# Substitutions in a minibinder against a bS18 acetyltransferase

The target is the [ribosomal protein bS18]-alanine N-acetyltransferase of Syntrophotalea, or possibly one domain of it. The site is a set of strands, presenting aromatic, aliphatic and charged side chains, with the loops and helices around them.

Target sequence: MADFPSGSFTVRTMTADDLAKIVELEGRCHITPWSAQLFEEELSRAYSTIDILWQADRLVGYICFWQVCDELHILNVAVDRAFRRRGLGRVLVEHVLQHGRAGGCDRAFLEVRTGNRGAIALYDSLGFEVIGRRVKYYPDGEDALVMERKILHS

Starting minibinder, 63 residues: MDKDYLLKRFRKAYSDAKEKGEVKSTEEEFIEAFEENADKFKSEEVFEIFLEAYIAKEKLYLL

Predicted starting complex, target first:
């Protein structure tokens, strides 16, 4: 595929060659970032997918999700800070919700830090609702909110 | 498949993970996932994938 520099974005699935760029962005986006080994484990996990958002050769963001039975689980969403407030987090989550609907999922789940108000607002705007709270879920002792969205098929 | 058999498998997996210090949920929370999905396991293979995923999730630090 020819590389054409533009303002447009593309999505493609992660390969092992992307690992270094993903680990670098992960470290800038999250308080308790996933390790390189964790990303490698996800690449080997049959029900796991990591899709990368690109602008030309620049890795701009990514989303890790699972499809297990009829459940869609969103595990990690990251957008480079230089590209924030442009709706790209929403684009990534909507992409995955469409994938889940096509794959027969009837609900989506995620966990999010109680202090991550921006992400919570995003998920709320996409129809996710809080269904629970996990105490001291993160390594630093922060709680997680558990959020769910139903996926309607007709 | 016998739901009692699958539940015993689910409890055993949780107990093993808890013994290793690899759980974040209570047993009640973990078993609720089984109960909400017990009628959907159409094969042992589907059940095994579901169980493996939920145990793996106990060890992950999510977004």
């Amino acid at each position: 595929m020819a590389d054409f520099p533009s303002g447009s974005f593309t999505v493609r699935t992660m390969t092992a060659d992307d690992l270094a760029k993903i680990v670098e962005l992960e470290g800038r986006c999250h308080i308790t970032p996933w390790s390189a080994q964790l990303f490698e484990e996800e690449l080997s996990r049959a029900y796991s997918t990591i899709d990368i958002l690109w602008q030309a050769d620049r890795l701009v963001g990514y989303i890790c999700f699972w499809q297990v039975c009829d459940e869609l689980h969103i595990l990690n969403v990251a957008v480079d800070r230089a590209f924030r407030r442009r709706g790209l987090g929403r684009v990534l989550v909507e992409h995955v919700l469409q994938h889940g609907r096509a794959g027969g999922c009837d609900r989506a789940f995620l966990e999010v830090r109680t202090g991550n108000r921006g992400a919570i607002a995003l998920y709320d705007s996409l129809g996710f609702e809080v269904i629970g709270r996990r105490v001291k879920y993160y390594p630093d002792g922060e709680d997680a909110l558990v959020m769910e969205r139903k996926i309607l098929h007709s | 498949m016998d739901k009692d058999y699958l539940l015993k498998r689910f409890r055993k997996a949780y107990s093993d993970a808890k013994e290793k210090g690899e759980v974040k949920s209570t047993e009640e929370e973990f078993i609720e996932a089984f109960e909400e999905n017990a009628d959907k396991f159409k094969s042992e293979e589907v059940f095994e994938i579901f169980l493996e995923a939920y145990i793996a999730k106990e060890k992950l630090y999510l977004l």

Every structure and binding effect here is computed, and none is measured.

In the starting model, the binder's third helix lies across target Y47, W66, V68 and H73. Its tail, residues 60 to 63, runs among target W34, L75 and Y138, while its second helix and loops reach target D70, R107 and R134. All substitutions are in the binder, and each mutant is built on the running best, initially this design.

## Y54R/K57I

When Y54R/K57I is modeled, the complex is strongly destabilized. In the binder's third helix, Y54 hydrogen-bonds to target E71 and rests against H73, while K57 lies on target W66, hydrogen-bonds to H73 and forms a salt bridge with E111. The mutant cannot be placed reliably. Losing both the ring and the amine plausibly undoes this polar network, though their shares cannot be separated.

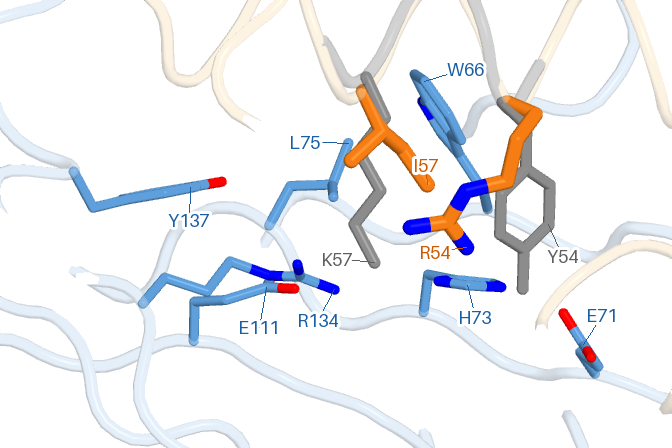
Y54R/K57I laid onto the earlier pose near target W66, E71, H73 and E111, with old side chains gray, new ones orange and target residues blue. Throughout, dashed lines are the polar contacts of just the one model drawn; only those that persist from model to model count as bonds in the text.

## A53Q/L62E

The modeled complex suggests that A53Q/L62E loosens binding greatly, leaving no dependable pose. Binder A53 fits against target Y47, W66 and V68, where glutamine may lack room. Binder L62 touches target L75, E111 and Y137, so a glutamate there could face a like charge. Either could be responsible.

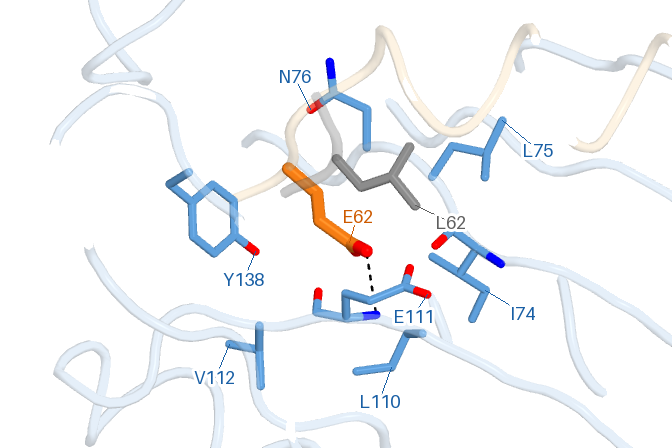
L62E beside target L75, E111 and Y138.

## N37A/L62S

Relative to the running best, N37A/L62S is predicted to bind about the same, and it is not kept. Binder N37 gives up hydrogen bonds to target E71 and R107, and S62 keeps none of the leucine's contacts. New hydrogen bonds from binder K24 to the target Y137 backbone and from binder Y61 to target W34 may compensate.

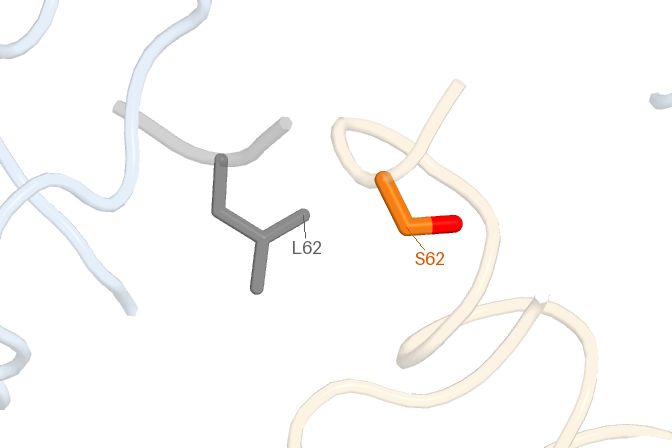
L62S, with the old binder laid onto the new pose and no target residue near enough to draw.

## L62F

Modeling L62F leaves the complex essentially unaffected, so leucine stays. The phenylalanine only grazes target L75 and Y138, without the leucine's backbone hydrogen bond to Y138. Extra hydrophobic bulk apparently buys nothing here.

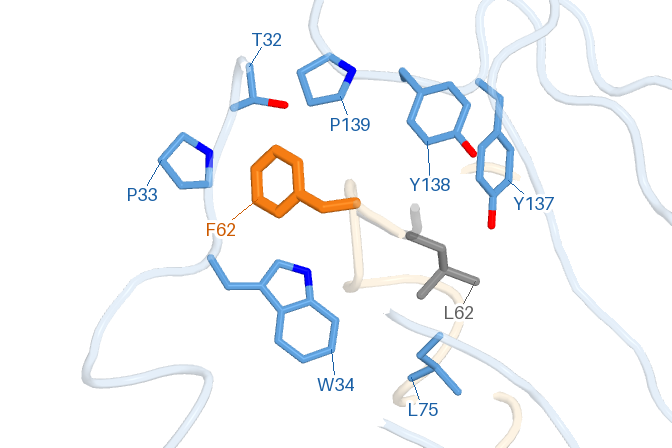
L62F among target W34, L75, Y137 and Y138.

## T26S/L63A

The model suggests that T26S/L63A does not appreciably change binding, and the pair is set aside. Binder position 26 makes no lasting contact with either side chain. A63 still touches target H30, although the backbone hydrogen bond to target L75 is gone. The terminal residue seems not to need a long side chain.

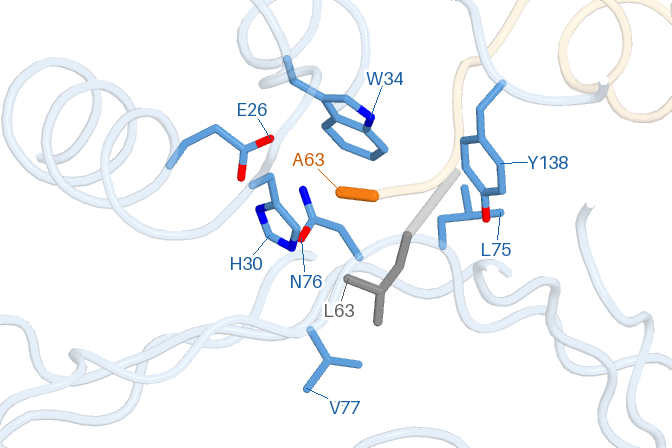
L63A near target H30, W34, L75 and V77.

## K40H/L62M

Compared with the running best, K40H/L62M is predicted to bind worse. Binder K40, in a loop, forms a salt bridge with target D70, which the mostly neutral histidine replaces with a hydrogen bond. M62 keeps the backbone bond to target Y138 and reaches I74 and L110. The lost charge pair is a reasonable suspect, but the methionine may also contribute.

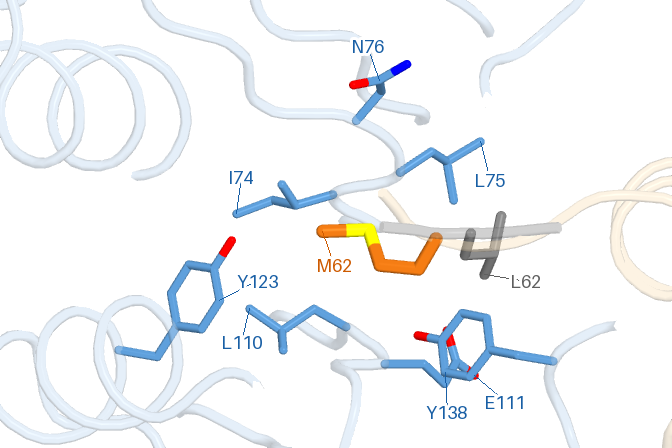
L62M among target I74, L75, L110, E111 and Y138.

## K57G/L60Q

With K57G/L60Q, the modeled complex is severely destabilized and the binder's position becomes uncertain. Glycine removes everything K57 offers target W66, H73 and E111, and it tends to weaken helices. Glutamine puts a polar amide where binder L60 covers the hydrophobic target residues L38 and W66. Both changes could hurt.

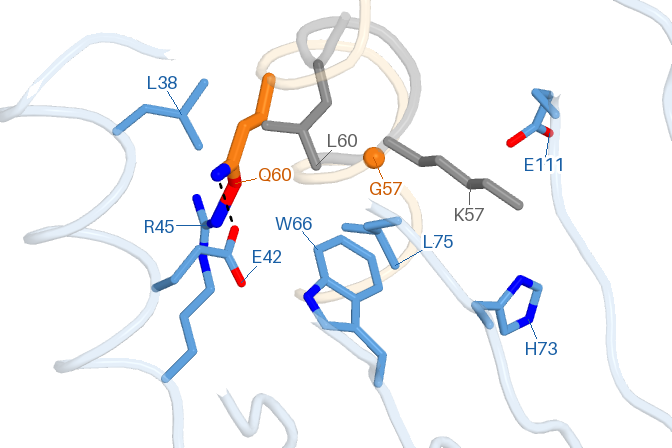
K57G/L60Q near target L38, W66, H73 and E111.

## K24I/I49W

The prediction for K24I/I49W is much looser binding, with no trustworthy arrangement of the chains. In the running best, binder K24 leans on target Y137, and binder I49, in the third helix, meets target Y47. Tryptophan may be too large for that spot, but the loop substitution cannot be cleared.

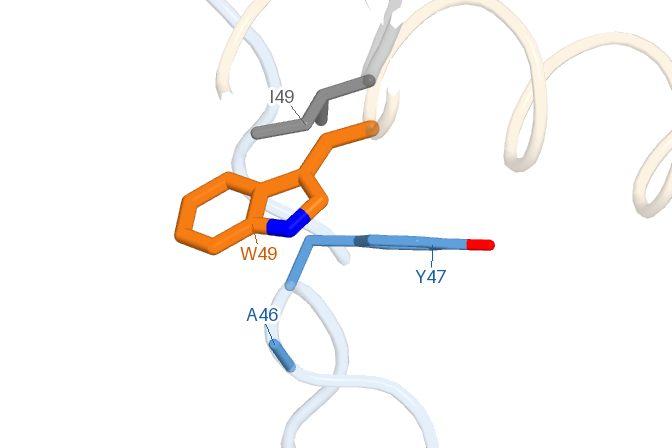
I49W beside target A46 and Y47.

## K40R/L62F

Against the running best, K40R/L62F is expected to bind worse, and its pose is uncertain. L62F alone is neutral, which points to K40R or the combination. Arginine keeps the charge that pairs with target D70, but its bulkier head may sit poorly beside target R107, already close to the lysine.

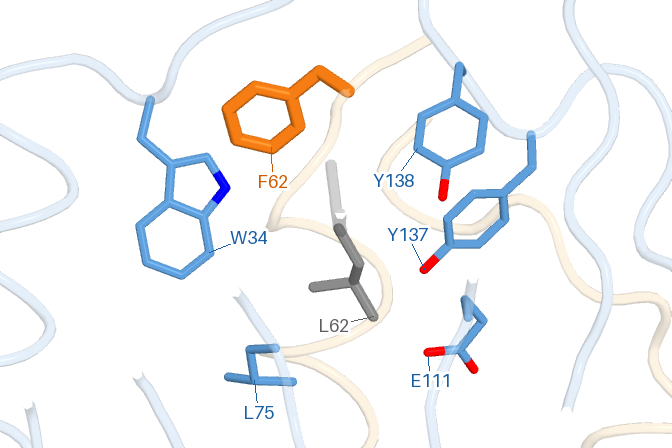
L62F laid onto the earlier pose near target L75, E111, Y137 and Y138.

## K24V/L63I

When K24V/L63I is modeled, the complex is about as stable as before, and the running best stands. V24 still contacts target Y137, so that interaction appears not to require a charge. The binder's tail rearranges: I63 leaves target H30 and the L75 backbone for L38, and binder L60 trades target W66 for L75.

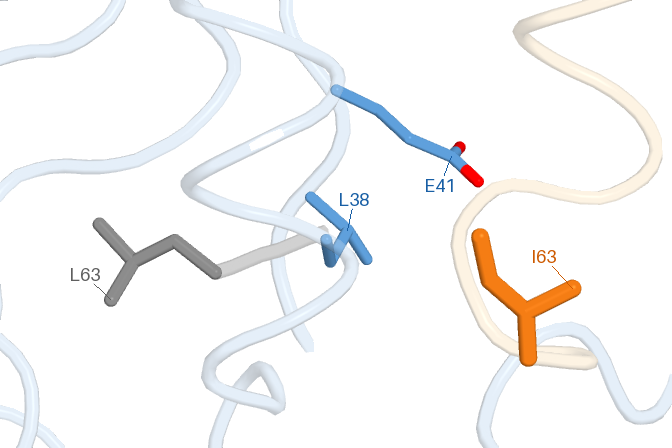
L63I near target L38 and E41, with the old binder laid onto the new pose.

## F50S

The modeled complex suggests that F50S loosens binding. Binder F50, in the third helix, covers target V68 and C69, which serine hardly reaches. Binder Y54, one turn along, also loses its packing against target H73. The ring probably both buries nonpolar surface and helps seat the helix.

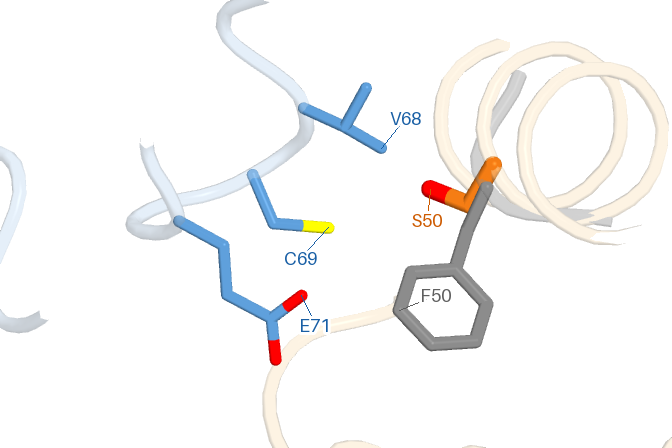
F50S opposite target V68, C69 and E71.

## K57E/L60A

Relative to the running best, K57E/L60A is predicted to bind far worse, and no convincing pose emerges. Glutamate would put a negative charge where K57 pairs with target E111. Alanine would withdraw most of the leucine's cover from target L38 and W66. Repulsion and lost packing are both credible causes.

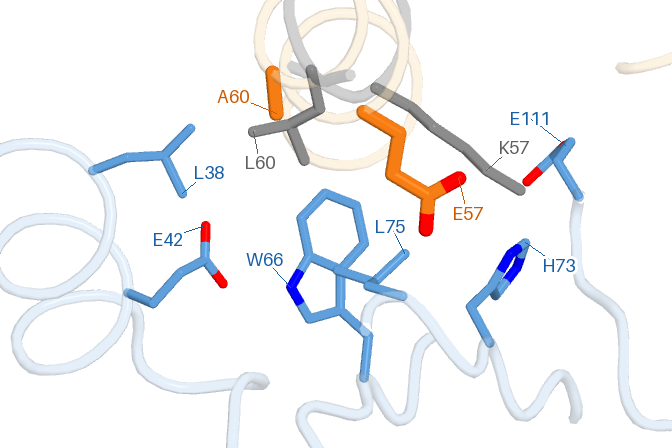
K57E/L60A laid onto the earlier pose near target L38, W66, H73 and E111.

## K24A/K57P

In the model, K24A/K57P greatly destabilizes the complex, and the binder finds no settled position. Alanine shortens the side chain that meets target Y137. Proline removes the amine serving target H73 and E111 and may distort the end of the third helix. Every mutant lacking K57 has fared very badly, which implicates it, although each carries a second substitution.

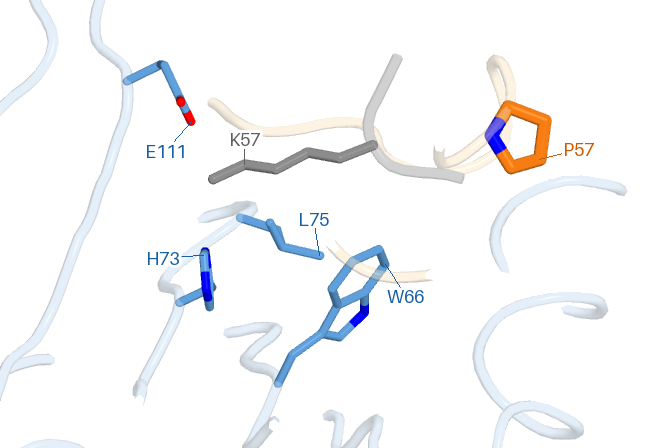
K57P laid onto the earlier pose near target W66, H73 and E111.

## L62P

The modeled complex suggests that L62P tightens binding, and it becomes the running best. Proline keeps the leucine's contacts with target L75, E111 and Y137, and the backbone hydrogen bond to Y138. The gains are next door: binder Y61 meets target Y137, and binder L63 adds contact with target P33 and a backbone hydrogen bond to V77. Binder E52 loses its salt bridge to target R45.

Proline restricts backbone rotation, so it may hold the tail in a shape that pairs with the target strand. That would fit the neutral results with serine and phenylalanine, which impose no such restraint.

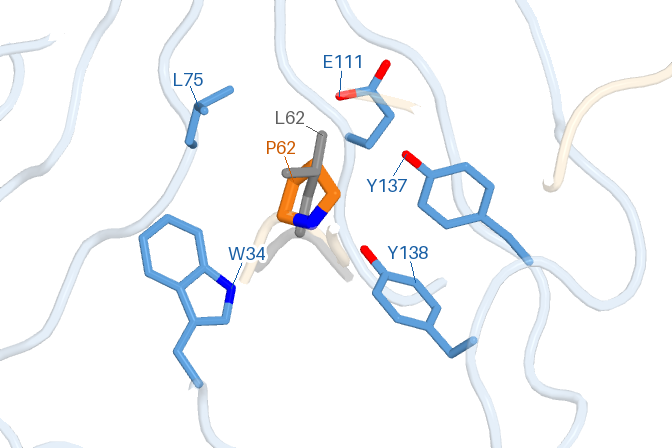
L62P among target W34, L75, E111, Y137 and Y138.

## K40V/L60A

Set against the new running best, K40V/L60A is expected to bind far worse. V40 touches target C69 but cannot form the salt bridge to D70. A60 loses the leucine's hold on target W66 and L75, and binder L63 loses its backbone bond to target V77. The leucine may help anchor the tail, though the missing charge could matter as much.

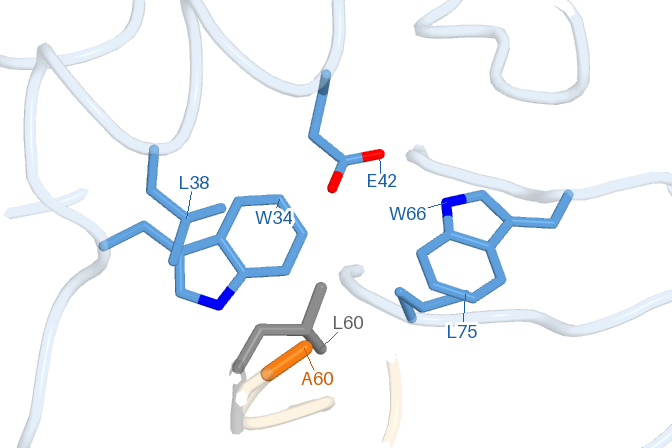
L60A near target L38, W66 and L75.

## N37A/L63A

When N37A/L63A is modeled, the complex is stabilized, and both substitutions are carried forward. A37 gives up the hydrogen bond to target E71. A63 sheds contacts with target P33 and W34 but retains H30 and the backbone bonds to L75 and V77. Salt bridges appear from binder E29, E36 and K40 to target R134, R107 and D106, respectively.

The smaller residue at 37 may let the second helix settle differently, but neither substitution is isolated. Each appeared earlier in a neutral pair without P62, so context may matter.

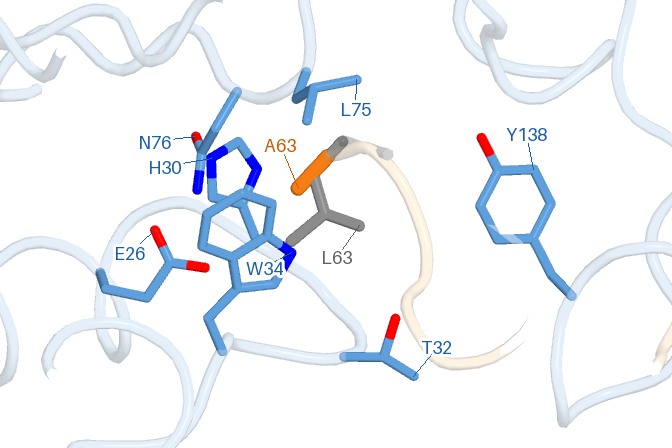
L63A near target H30, W34 and L75.

## F10W

The model suggests that F10W loosens binding greatly. Neither residue, in the binder's first helix, makes a sustained contact with the target. Even so, the salt bridges from binder E29 and E36 to target R134 and R107 disappear, and a few new contacts elsewhere do not make up the loss. The larger ring may disturb the binder's own helix packing, but the interface alone does not explain the size of the effect.

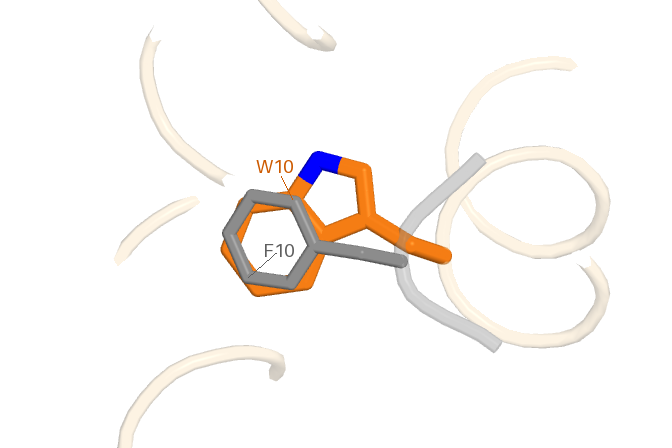
F10W, with no target residue near enough to draw.

## S25V/E36R

Relative to the running best, S25V/E36R is predicted to bind better, and it takes over that role. Binder S25 by now has no stable contact, whereas valine nestles against target R134 and Y137. In the second helix, R36 trades the glutamate's salt bridge with target R107 for contact with F109, and binder E32 gains a salt bridge to target R134. Valine suits a tyrosine ring and an arginine's aliphatic stem, and arginine often lies well against aromatics, so either substitution may supply the gain.

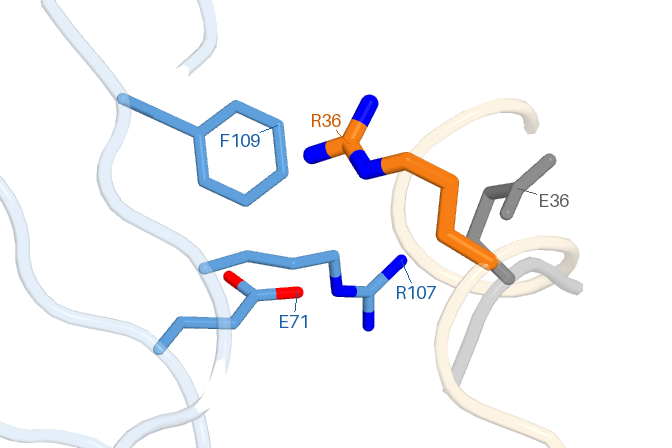
E36R near target E71, R107 and F109.

## E29D

Modeling E29D leaves the complex about as stable, and it is not adopted. In the second helix, the shorter aspartate keeps the contact with target R134 and adds a salt bridge. With binder E32 already paired to that arginine, another acid may have little to add.

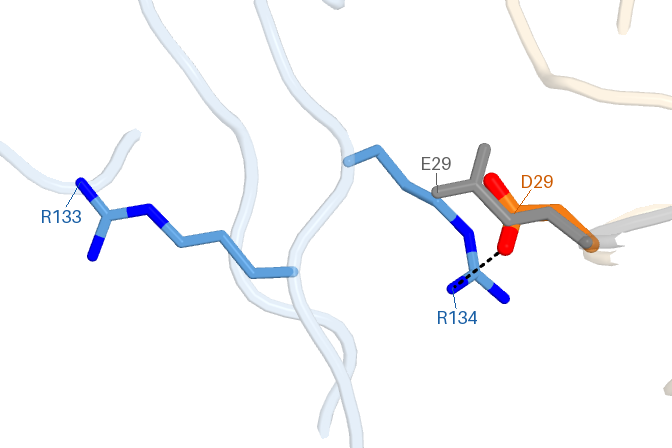
E29D beside target R133 and R134.

## The final design

The overall best carries S25V/E36R/N37A/L62P/L63A. It is predicted to bind far better than the start, with a confidently modeled interface.

Final sequence: MDKDYLLKRFRKAYSDAKEKGEVKVTEEEFIEAFERAADKFKSEEVFEIFLEAYIAKEKLYPA

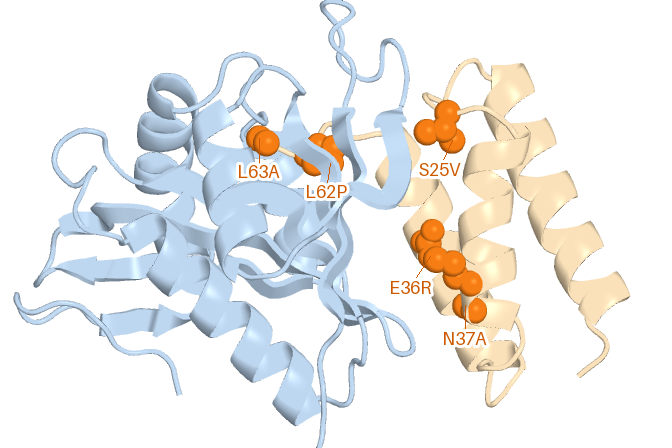
The whole final complex, with the target pale blue, the binder pale orange and side chains that differ from the start as orange spheres.

## What this target wants

The predictions favor a third helix closely fitted to the target's strands. Binder F50 supplies a large nonpolar group at target V68, the clearest single-substitution evidence for a side-chain contact. Paired mutants support a small residue at binder 53, tyrosine at 54 for target E71 and H73, and especially lysine at 57 for target W66, H73 and E111.

In the tail, the predictions favor leucine at 60 against target L38 and W66, and proline at 62. Alanine suffices at 63, where the backbone pairs with target L75 and V77. Around the edge, they favor lysine at binder 40 for target D70 and D106, alanine at 37, and the combination of V25 against target R134 and Y137 with R36 against F109.

The changes to avoid, on these predictions, are shrinking F50 to serine and enlarging F10 to tryptophan, even though the latter lies outside the interface. With less certainty, since they come from pairs, the same goes for replacing K40, K57 or L60, adding bulk at 49 or 53, and placing an acid at 57 or 62 near target E111.